# Designing a minibinder for an ArsR/SmtB family transcription factor

The target is an ArsR/SmtB family transcription factor from Gemmatimonas sp.

Target sequence: MPCDTPAITPSGTRSPADLVFAALGDATRRALIAQLTDQREVRVTDLAARFDMTRPAISQQLRVLREAGLVQETRRGRERLHRLHPAGFQLLSAWLHRYDHF

Starting binder: GPHGGKRAEREKEFKRLIRKAIRRLRESLSRFIDRMERPDEEPDEEDDEEYREYRRYFRIFFLFLLAVYIIFKRYLREALQ

The predicted pose of the binder on its target:
């Protein structure tokens, strides 16, 4: 009886994929990713203007995306440029692969 | 009875749809990742088509992905009790 439930044991800790899904749960962050899909590297000030948001607000959203591995920051002088980063998307791919047998 | 059979058949059909959706999402995601890993190459005609298609369906793609995640997490939570 107790040995008949496959794949049910919770880890008790948040998986890296859970961070990615949490980051994608916000409409603004999904829109930011769409904008970054169209452009190679984008300044925070340009994103703030396009989304009609303050720079601190945009930076906070980008930080969540960076912590999830979906966005990468590159410094060029005093400018902070952001682009998509494959690591977080690879975690999504691996997550989907684990559940192919559902 | 026949009502039990129809319910089980609907559930089997639903699981089939979810598995198909997951595979399509994984394939789309793989193409998206491949594009990201070629950052400084000049895009060709195939790359342009890929981006146009992805832009058109981008919101729907991630909404589907999020929905699958929520359903799967809820399903797992239910099984764990």
């Amino acid at each position: 009886m107790p040995c008949d439930t496959p794949a049910i044991t919770p880890s008790g800790t948040r998986s890296p994929a859970d961070l990615v899904f949490a980051a994608l749960g916000d409409a603004t962050r999904r829109a930011l990713i769409a904008q970054l899909t169209d452009q190679r590297e984008v300044r925070v000030t340009d994103l703030a203007a396009r989304f009609d948001m303050t720079r601190p607000a945009i930076s906070q959203q980008l930080r969540v995306l960076r912590e999830a591995g979906l966005v990468q920051e590159t410094r060029r002088g005093r400018e902070r440029l952001h682009r998509l980063h494959p690591a977080g998307f690879q975690l999504l791919s691996a997550w989907l692969h684990r559940y192919d047998h559902f | 009875g026949p009502h039990g059979g129809k319910r089980a058949e609907r559930e089997k059909e639903f699981k089939r749809l979810i598995r198909k959706a997951i595979r399509r999402l994984r394939e789309s995601l793989s193409r998206f990742i491949d594009r990201m890993e070629r950052p400084d190459e000049e895009p060709d005609e195939e790359d342009d088509e890929e981006y146009r298609e992805y832009r058109r369906y981008f919101r729907i793609f991630f909404l589907f992905l999020l929905a699958v995640y929520i359903i799967f997490k809820r399903y797992l939570r239910e099984a764990l009790q």

All structures and outcomes here are computed predictions, plausible but untested.

## Variant 1

Next to the starting design, our template, p.Met36Ile/p.Arg55Phe/p.Lys73Arg is predicted to bind about equally well. In binder helix 1, Ile36 keeps methionine's contacts with target Leu84, Pro86 and Phe89 and adds His85. In helix 2, Phe55 trades a salt bridge to target Asp38 for packing on Ala34 and Thr37, while Arg73 loses the bridge to target Asp18. Gains and losses may cancel. The template stays.

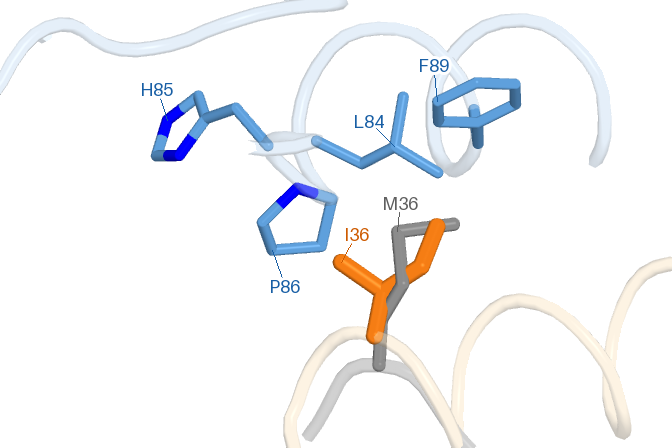
p.Met36Ile, old side chain gray and new orange, with target Leu84, His85, Pro86 and Phe89 in blue. Each close-up shows one of several predicted models, with close polar atoms joined by dashes; the discussion ignores those that don't recur across predictions.

## Variant 2

With p.Arg19Lys/p.Tyr69Ser in place, predicted binding is far weaker, and no reliable complex emerges. In the template, Arg19 hydrogen-bonds to the backbone of target Phe102, while Tyr69 hydrogen-bonds to target Asp18 and rests against Phe21 and Trp95. Serine is probably too small to cover those rings, although either mutation could be responsible.

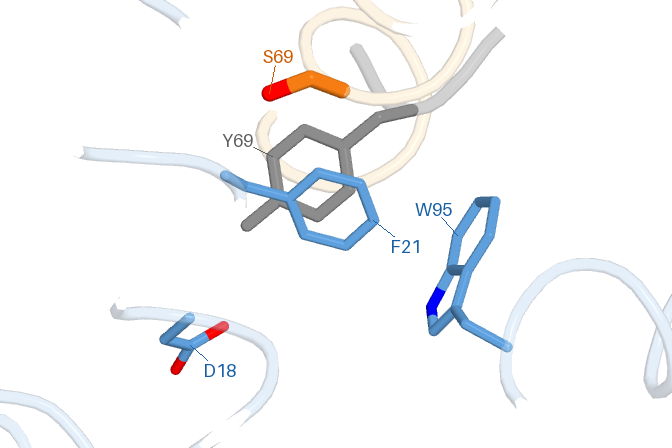
p.Tyr69Ser with target Asp18, Phe21 and Trp95.

## Variant 3

For p.Leu25Phe/p.Phe32Leu/p.Arg55Lys, the prediction is a loss of affinity. The placement is uncertain, so only the old contacts can guide us: binder Leu25 meets target Leu96, and binder Phe32 spans target Thr37, Leu84 and Phe89. Enlarging one and shrinking the other may spoil helix 1's fit, while Lys55 keeps arginine's charge.

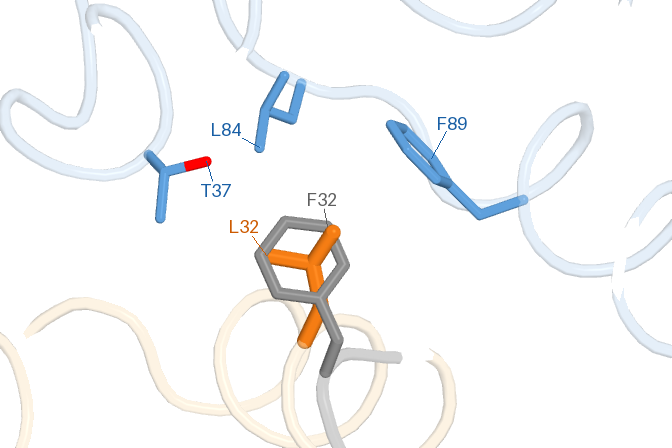
p.Phe32Leu with target Thr37, Leu84 and Phe89.

## Variant 4

Next to the template, p.Phe58Leu/p.Leu65Phe/p.Leu76Ala is expected to bind far worse, with no dependable pose. All three positions are in helix 2. Originally, Phe58 covers target Ile33 and Ala34, Leu65 sits among target Phe21, Leu92 and Leu96, and Leu76 touches target Tyr99. Crowding or lost hydrophobic surface could each contribute.

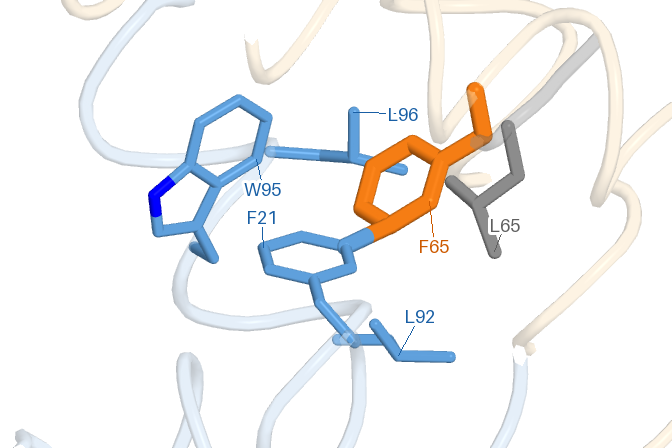
p.Leu65Phe with target Phe21, Leu92, Trp95 and Leu96.

## Variant 5

With p.Phe62Ile/p.Leu65Phe, modelled binding is weaker and the binder's position is unresolved. The template's Phe62 lies against target Leu24 and Phe89, one helical turn from binder Leu65. Moving the ring from 62 to 65 preserves overall bulk, but apparently not the shape this surface accepts.

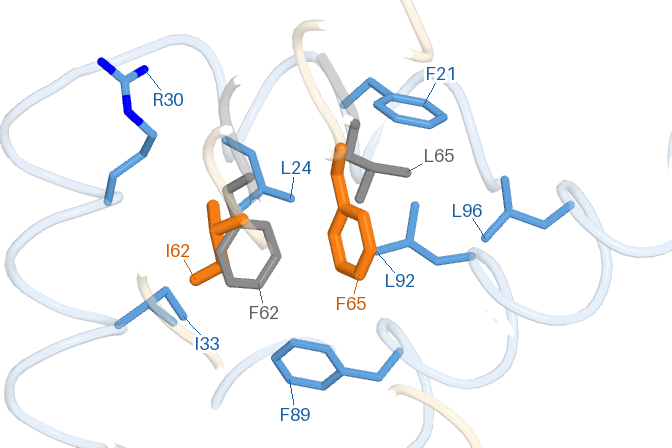
p.Phe62Ile/p.Leu65Phe with target Phe21, Leu24, Phe89, Leu92 and Leu96.

## Variant 6

For p.Met36Leu/p.Tyr69Ser, affinity is predicted to fall, again without a trustworthy pose. Leucine keeps binder position 36 hydrophobic, whereas serine removes the ring from 69. Since Ser69 also appears in variant 2, it is the likelier cause.

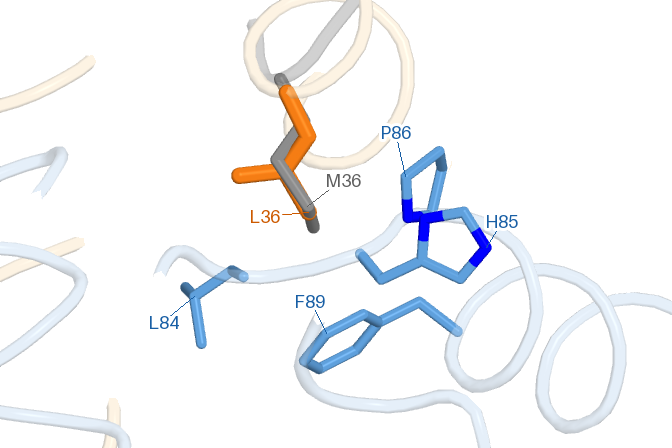
p.Met36Leu with target Leu84, His85, Pro86 and Phe89.

## Variant 7

Compared with the template, p.Leu66Ile/p.Tyr69Ile is predicted to bind about as well. Binder Ile69 loses the hydrogen bond to target Asp18 but packs against Phe21, Leu92, Trp95 and Leu96. Binder Ile66 settles on target Leu24 and Arg30, which leucine only grazed. The binder shifts, giving up its contacts with target Thr37 and Asp38. Hydrophobic bulk at 69 may therefore matter more than the hydroxyl. The template is unchanged.

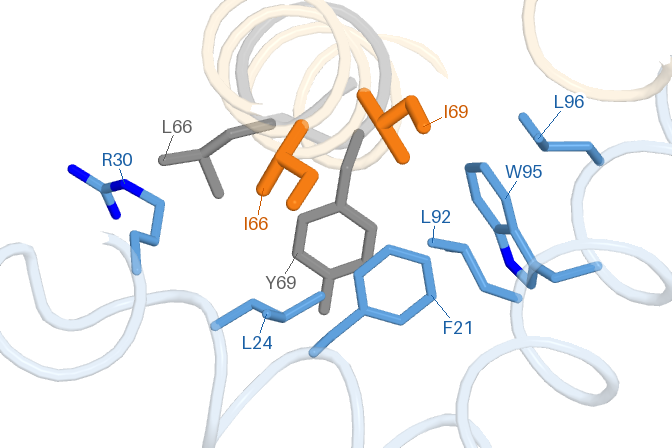
p.Leu66Ile/p.Tyr69Ile, the old binder laid onto the new pose, with target Phe21, Leu24, Arg30, Leu92, Trp95 and Leu96.

## Variant 8

With p.Lys15Arg/p.Met36Leu/p.Pro39Trp, predicted binding is stronger. In the binder's loop, Pro39 makes no lasting contact, but Trp39 lies against target Thr37, Arg40 and Arg83, and its backbone hydrogen-bonds to Arg40. A broad indole ring suits the long arginine side chains, making this the likeliest source of the gain, though it is not tested alone. Binder Leu36 keeps methionine's partners, and binder Arg15 brushes target Phe102. This variant becomes the template.

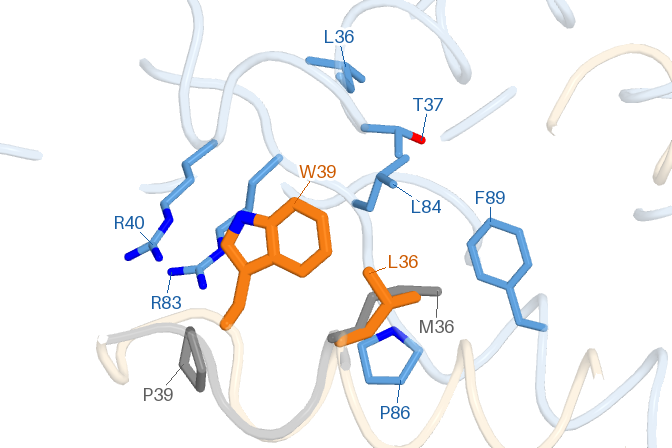
p.Met36Leu/p.Pro39Trp with target Thr37, Arg40, Arg83, Leu84, Pro86 and Phe89.

## Variant 9

For p.Arg19Ile/p.Ile22Tyr/p.Phe32Met, the model predicts a loss of affinity. Binder Ile19 cannot donate arginine's hydrogen bond to target Phe102, and binder Met32 touches only target Phe89, less than the ring covered. Binder Tyr22 keeps packing on target Leu96 and adds a hydrogen bond to its backbone, seemingly too little to compensate.

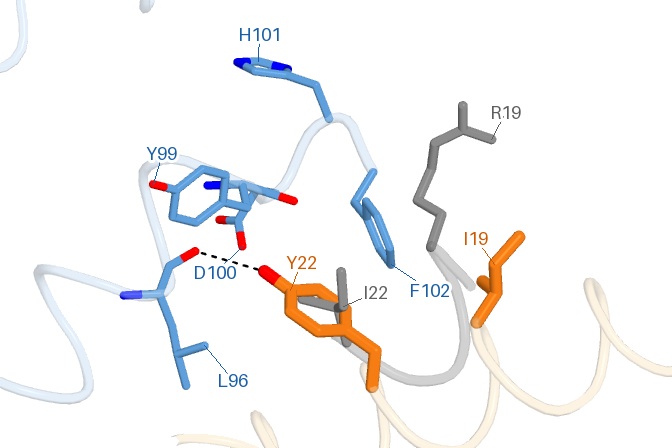
p.Arg19Ile/p.Ile22Tyr with target Leu96, Tyr99, Asp100, His101 and Phe102.

## Variant 10

Next to the template, p.Tyr54Phe/p.Phe58Leu is predicted to bind better. Binder position 54 has no stable target contact either way, and Leu58 only skims target Ile33 and Thr37. However, binder Phe62 now reaches target Arg30 and Ile33, and binder Leu66 meets target Gly25. A smaller residue at 58 may let helix 2 seat more closely, suggesting that variant 4 suffered from its other mutations. Both changes are carried forward.

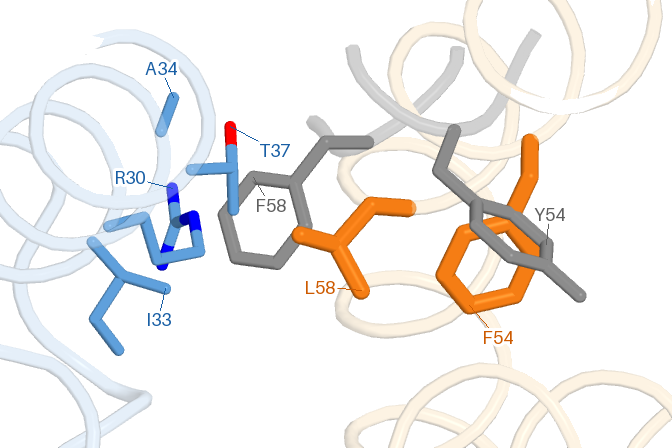
p.Tyr54Phe/p.Phe58Leu with target Arg30, Ile33, Ala34 and Thr37.

## Variant 11

With p.Asp40Asn/p.Leu65Phe, computed binding is far weaker. Binder Asn40 gains a hydrogen bond to target Arg83, yet binder Trp39 loses that residue. Binder Phe65 exchanges target Trp95 for Leu24, and binder Phe32 leaves target Thr37. These contacts hardly explain so large a drop, but Phe65 also accompanies the losses in variants 4 and 5, suggesting that a ring fits poorly here.

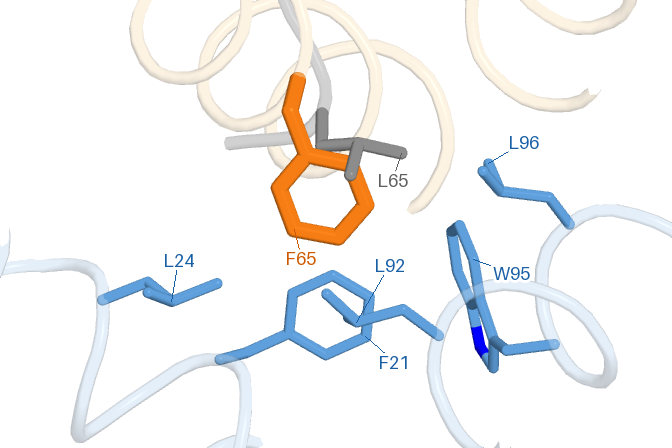
p.Leu65Phe with target Phe21, Leu24, Leu92, Trp95 and Leu96.

## Variant 12

For p.Ile22Val/p.Leu66Pro, the prediction is a large loss of affinity. The shorter binder Val22 keeps target Leu96 but misses Tyr99. Binder Pro66 abandons leucine's contacts with target Phe21, Leu24, Gly25 and Arg30. Proline lacks the amide hydrogen a helix needs, so distortion may explain why neighbouring binder Phe62 and Leu65 also lose contacts.

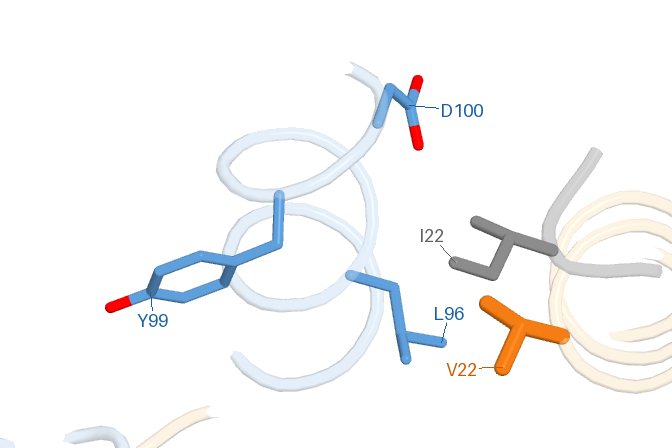
p.Ile22Val with target Leu96, Tyr99 and Asp100.

## Variant 13

Beside the template, p.Ile33Val/p.Glu37Gln is expected to bind about equally well. Binder Val33 still packs against target Phe89 and Gln90. Binder Gln37 stays on target Pro86 but loses the hydrogen bond to Gln90, which seems to contribute little. Neither mutation is kept.

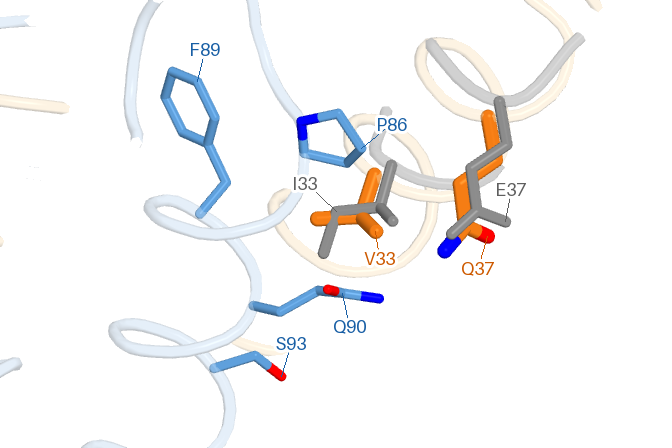
p.Ile33Val/p.Glu37Gln with target Pro86, Phe89, Gln90 and Ser93.

## Variant 14

With p.Arg19Glu/p.Leu25Arg, predicted binding is far weaker, and no credible pose is found. Glutamate cannot replace binder Arg19 as a hydrogen-bond donor to target Phe102, and it brings negative charge near target Asp100. Binder Arg25 would put a charge beside hydrophobic target Leu96. Either could be costly.

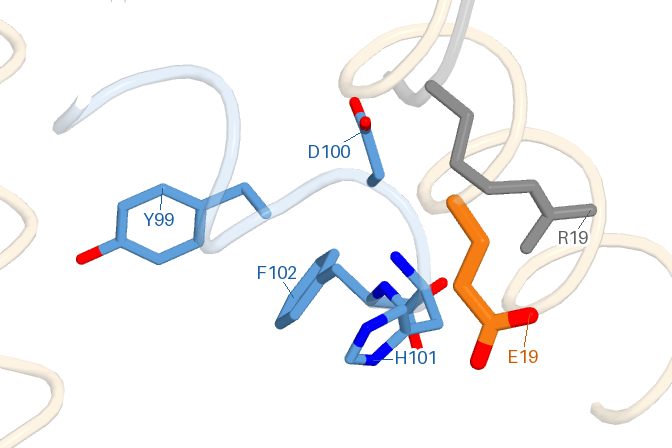
p.Arg19Glu, laid onto the template's pose, with target Tyr99, Asp100, His101 and Phe102.

## Variant 15

For p.Glu37Lys/p.Lys73Glu, essentially no change in affinity is predicted. Binder Lys37 keeps target Pro86 but loses the bond to Gln90, and binder Glu73 drops the salt bridge to target Asp18. Together with variants 1 and 13, this suggests that both polar links are dispensable, perhaps because water competes for them. The template stays.

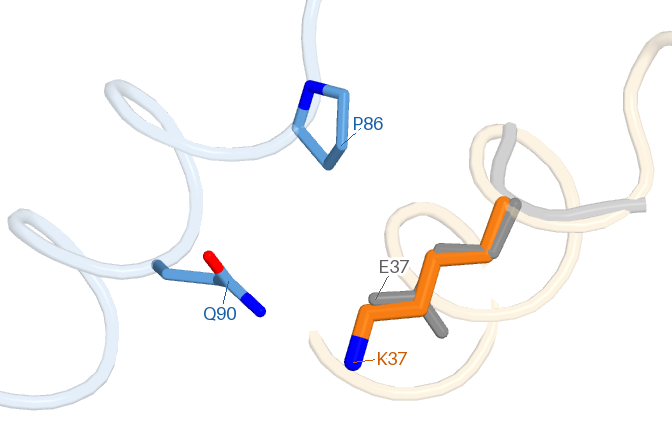
p.Glu37Lys with target Pro86 and Gln90.

## Variant 16

Next to the template, p.Arg26Tyr/p.Glu41Leu is predicted to bind far worse. Binder Tyr26 retains packing on target Leu96 and His97 and adds Ser93, but cannot form arginine's salt bridge to Asp100. In the binder's loop, Leu41 loses a backbone hydrogen bond to target Arg40. The extra packing apparently cannot replace these polar links.

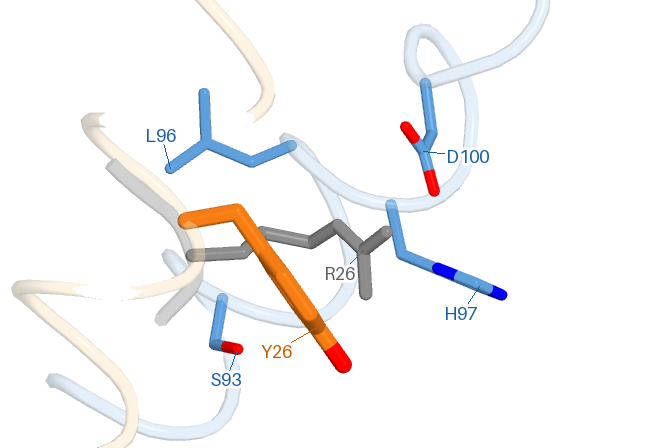
p.Arg26Tyr with target Ser93, Leu96, His97 and Asp100.

## Variant 17

With p.Arg26Lys/p.Phe72Leu, modelled binding is stronger. Binder Lys26 preserves the packing and the bridge to target Asp100, and adds a hydrogen bond to His97. Binder Leu72 keeps target Trp95 and Tyr99 and picks up Phe102, which binder Phe14 and Arg15 now also pack against. The smaller leucine may help the target's terminal ring nestle between the helices, though the two mutations' effects cannot be separated. This is the new template.

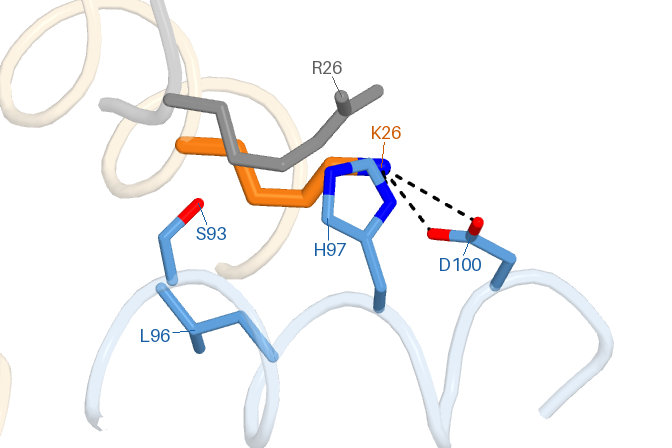
p.Arg26Lys with target Ser93, Leu96, His97 and Asp100.

## Variant 18

For p.Leu25Asn/p.Glu42Ala, the predicted outcome is a loss of affinity. Binder position 42, in the loop, has no persistent target contact in either form. Binder Asn25 only grazes target Leu96, where leucine packed, and binder Leu80 loses target Ile8. Asparagine, polar and a poor helix former, is the more probable cause.

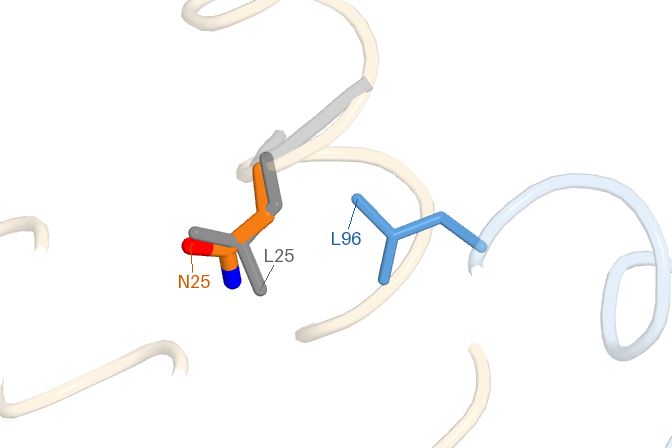
p.Leu25Asn with target Leu96.

## What this target wants from a binder

The best design is variant 17, which carries p.Lys15Arg/p.Arg26Lys/p.Met36Leu/p.Pro39Trp/p.Tyr54Phe/p.Phe58Leu/p.Phe72Leu. It is predicted to bind far better than the start, with a confidently modelled interface.

Final binder: GPHGGKRAEREKEFRRLIRKAIRRLKESLSRFIDRLERWDEEPDEEDDEEYREFRRYLRIFFLFLLAVYIILKRYLREALQ

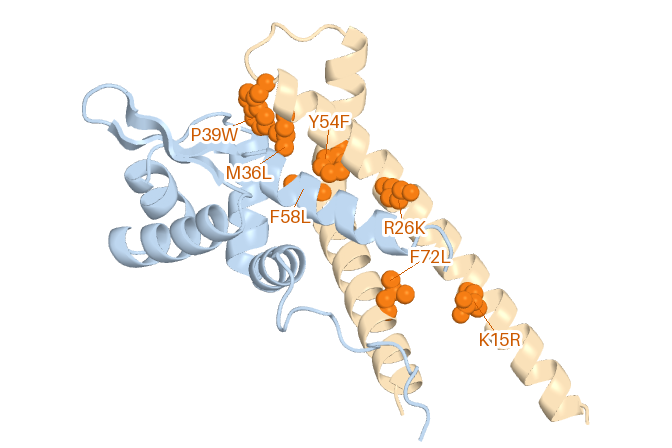
The final complex, target pale blue and binder pale orange, with side chains that differ from the start as orange spheres.

The predictions favor two helices presenting well-fitted hydrophobic side chains to target Phe21, Leu24, Phe89, Leu92, Trp95 and Leu96. On the binder, that means Ile22, leucines at 25, 29, 36, 65 and 66, phenylalanines at 32 and 62, and a bulky residue such as tyrosine or isoleucine at 69. Bigger is not always favored: leucine replaces phenylalanine at both 58 and 72 in improved variants.

At the edges, the predictions favor binder Trp39 against target Arg40 and Arg83, Arg19 reaching the backbone of target Phe102, and a positive charge at binder 26 facing target Asp100. Binder positions 37 and 73 tolerate even charge reversal.

They disfavor phenylalanine at binder 65, serine at 69, proline at 66, and aromatic or polar replacements for Leu25. Because every variant combines mutations, each of these preferences remains an inference.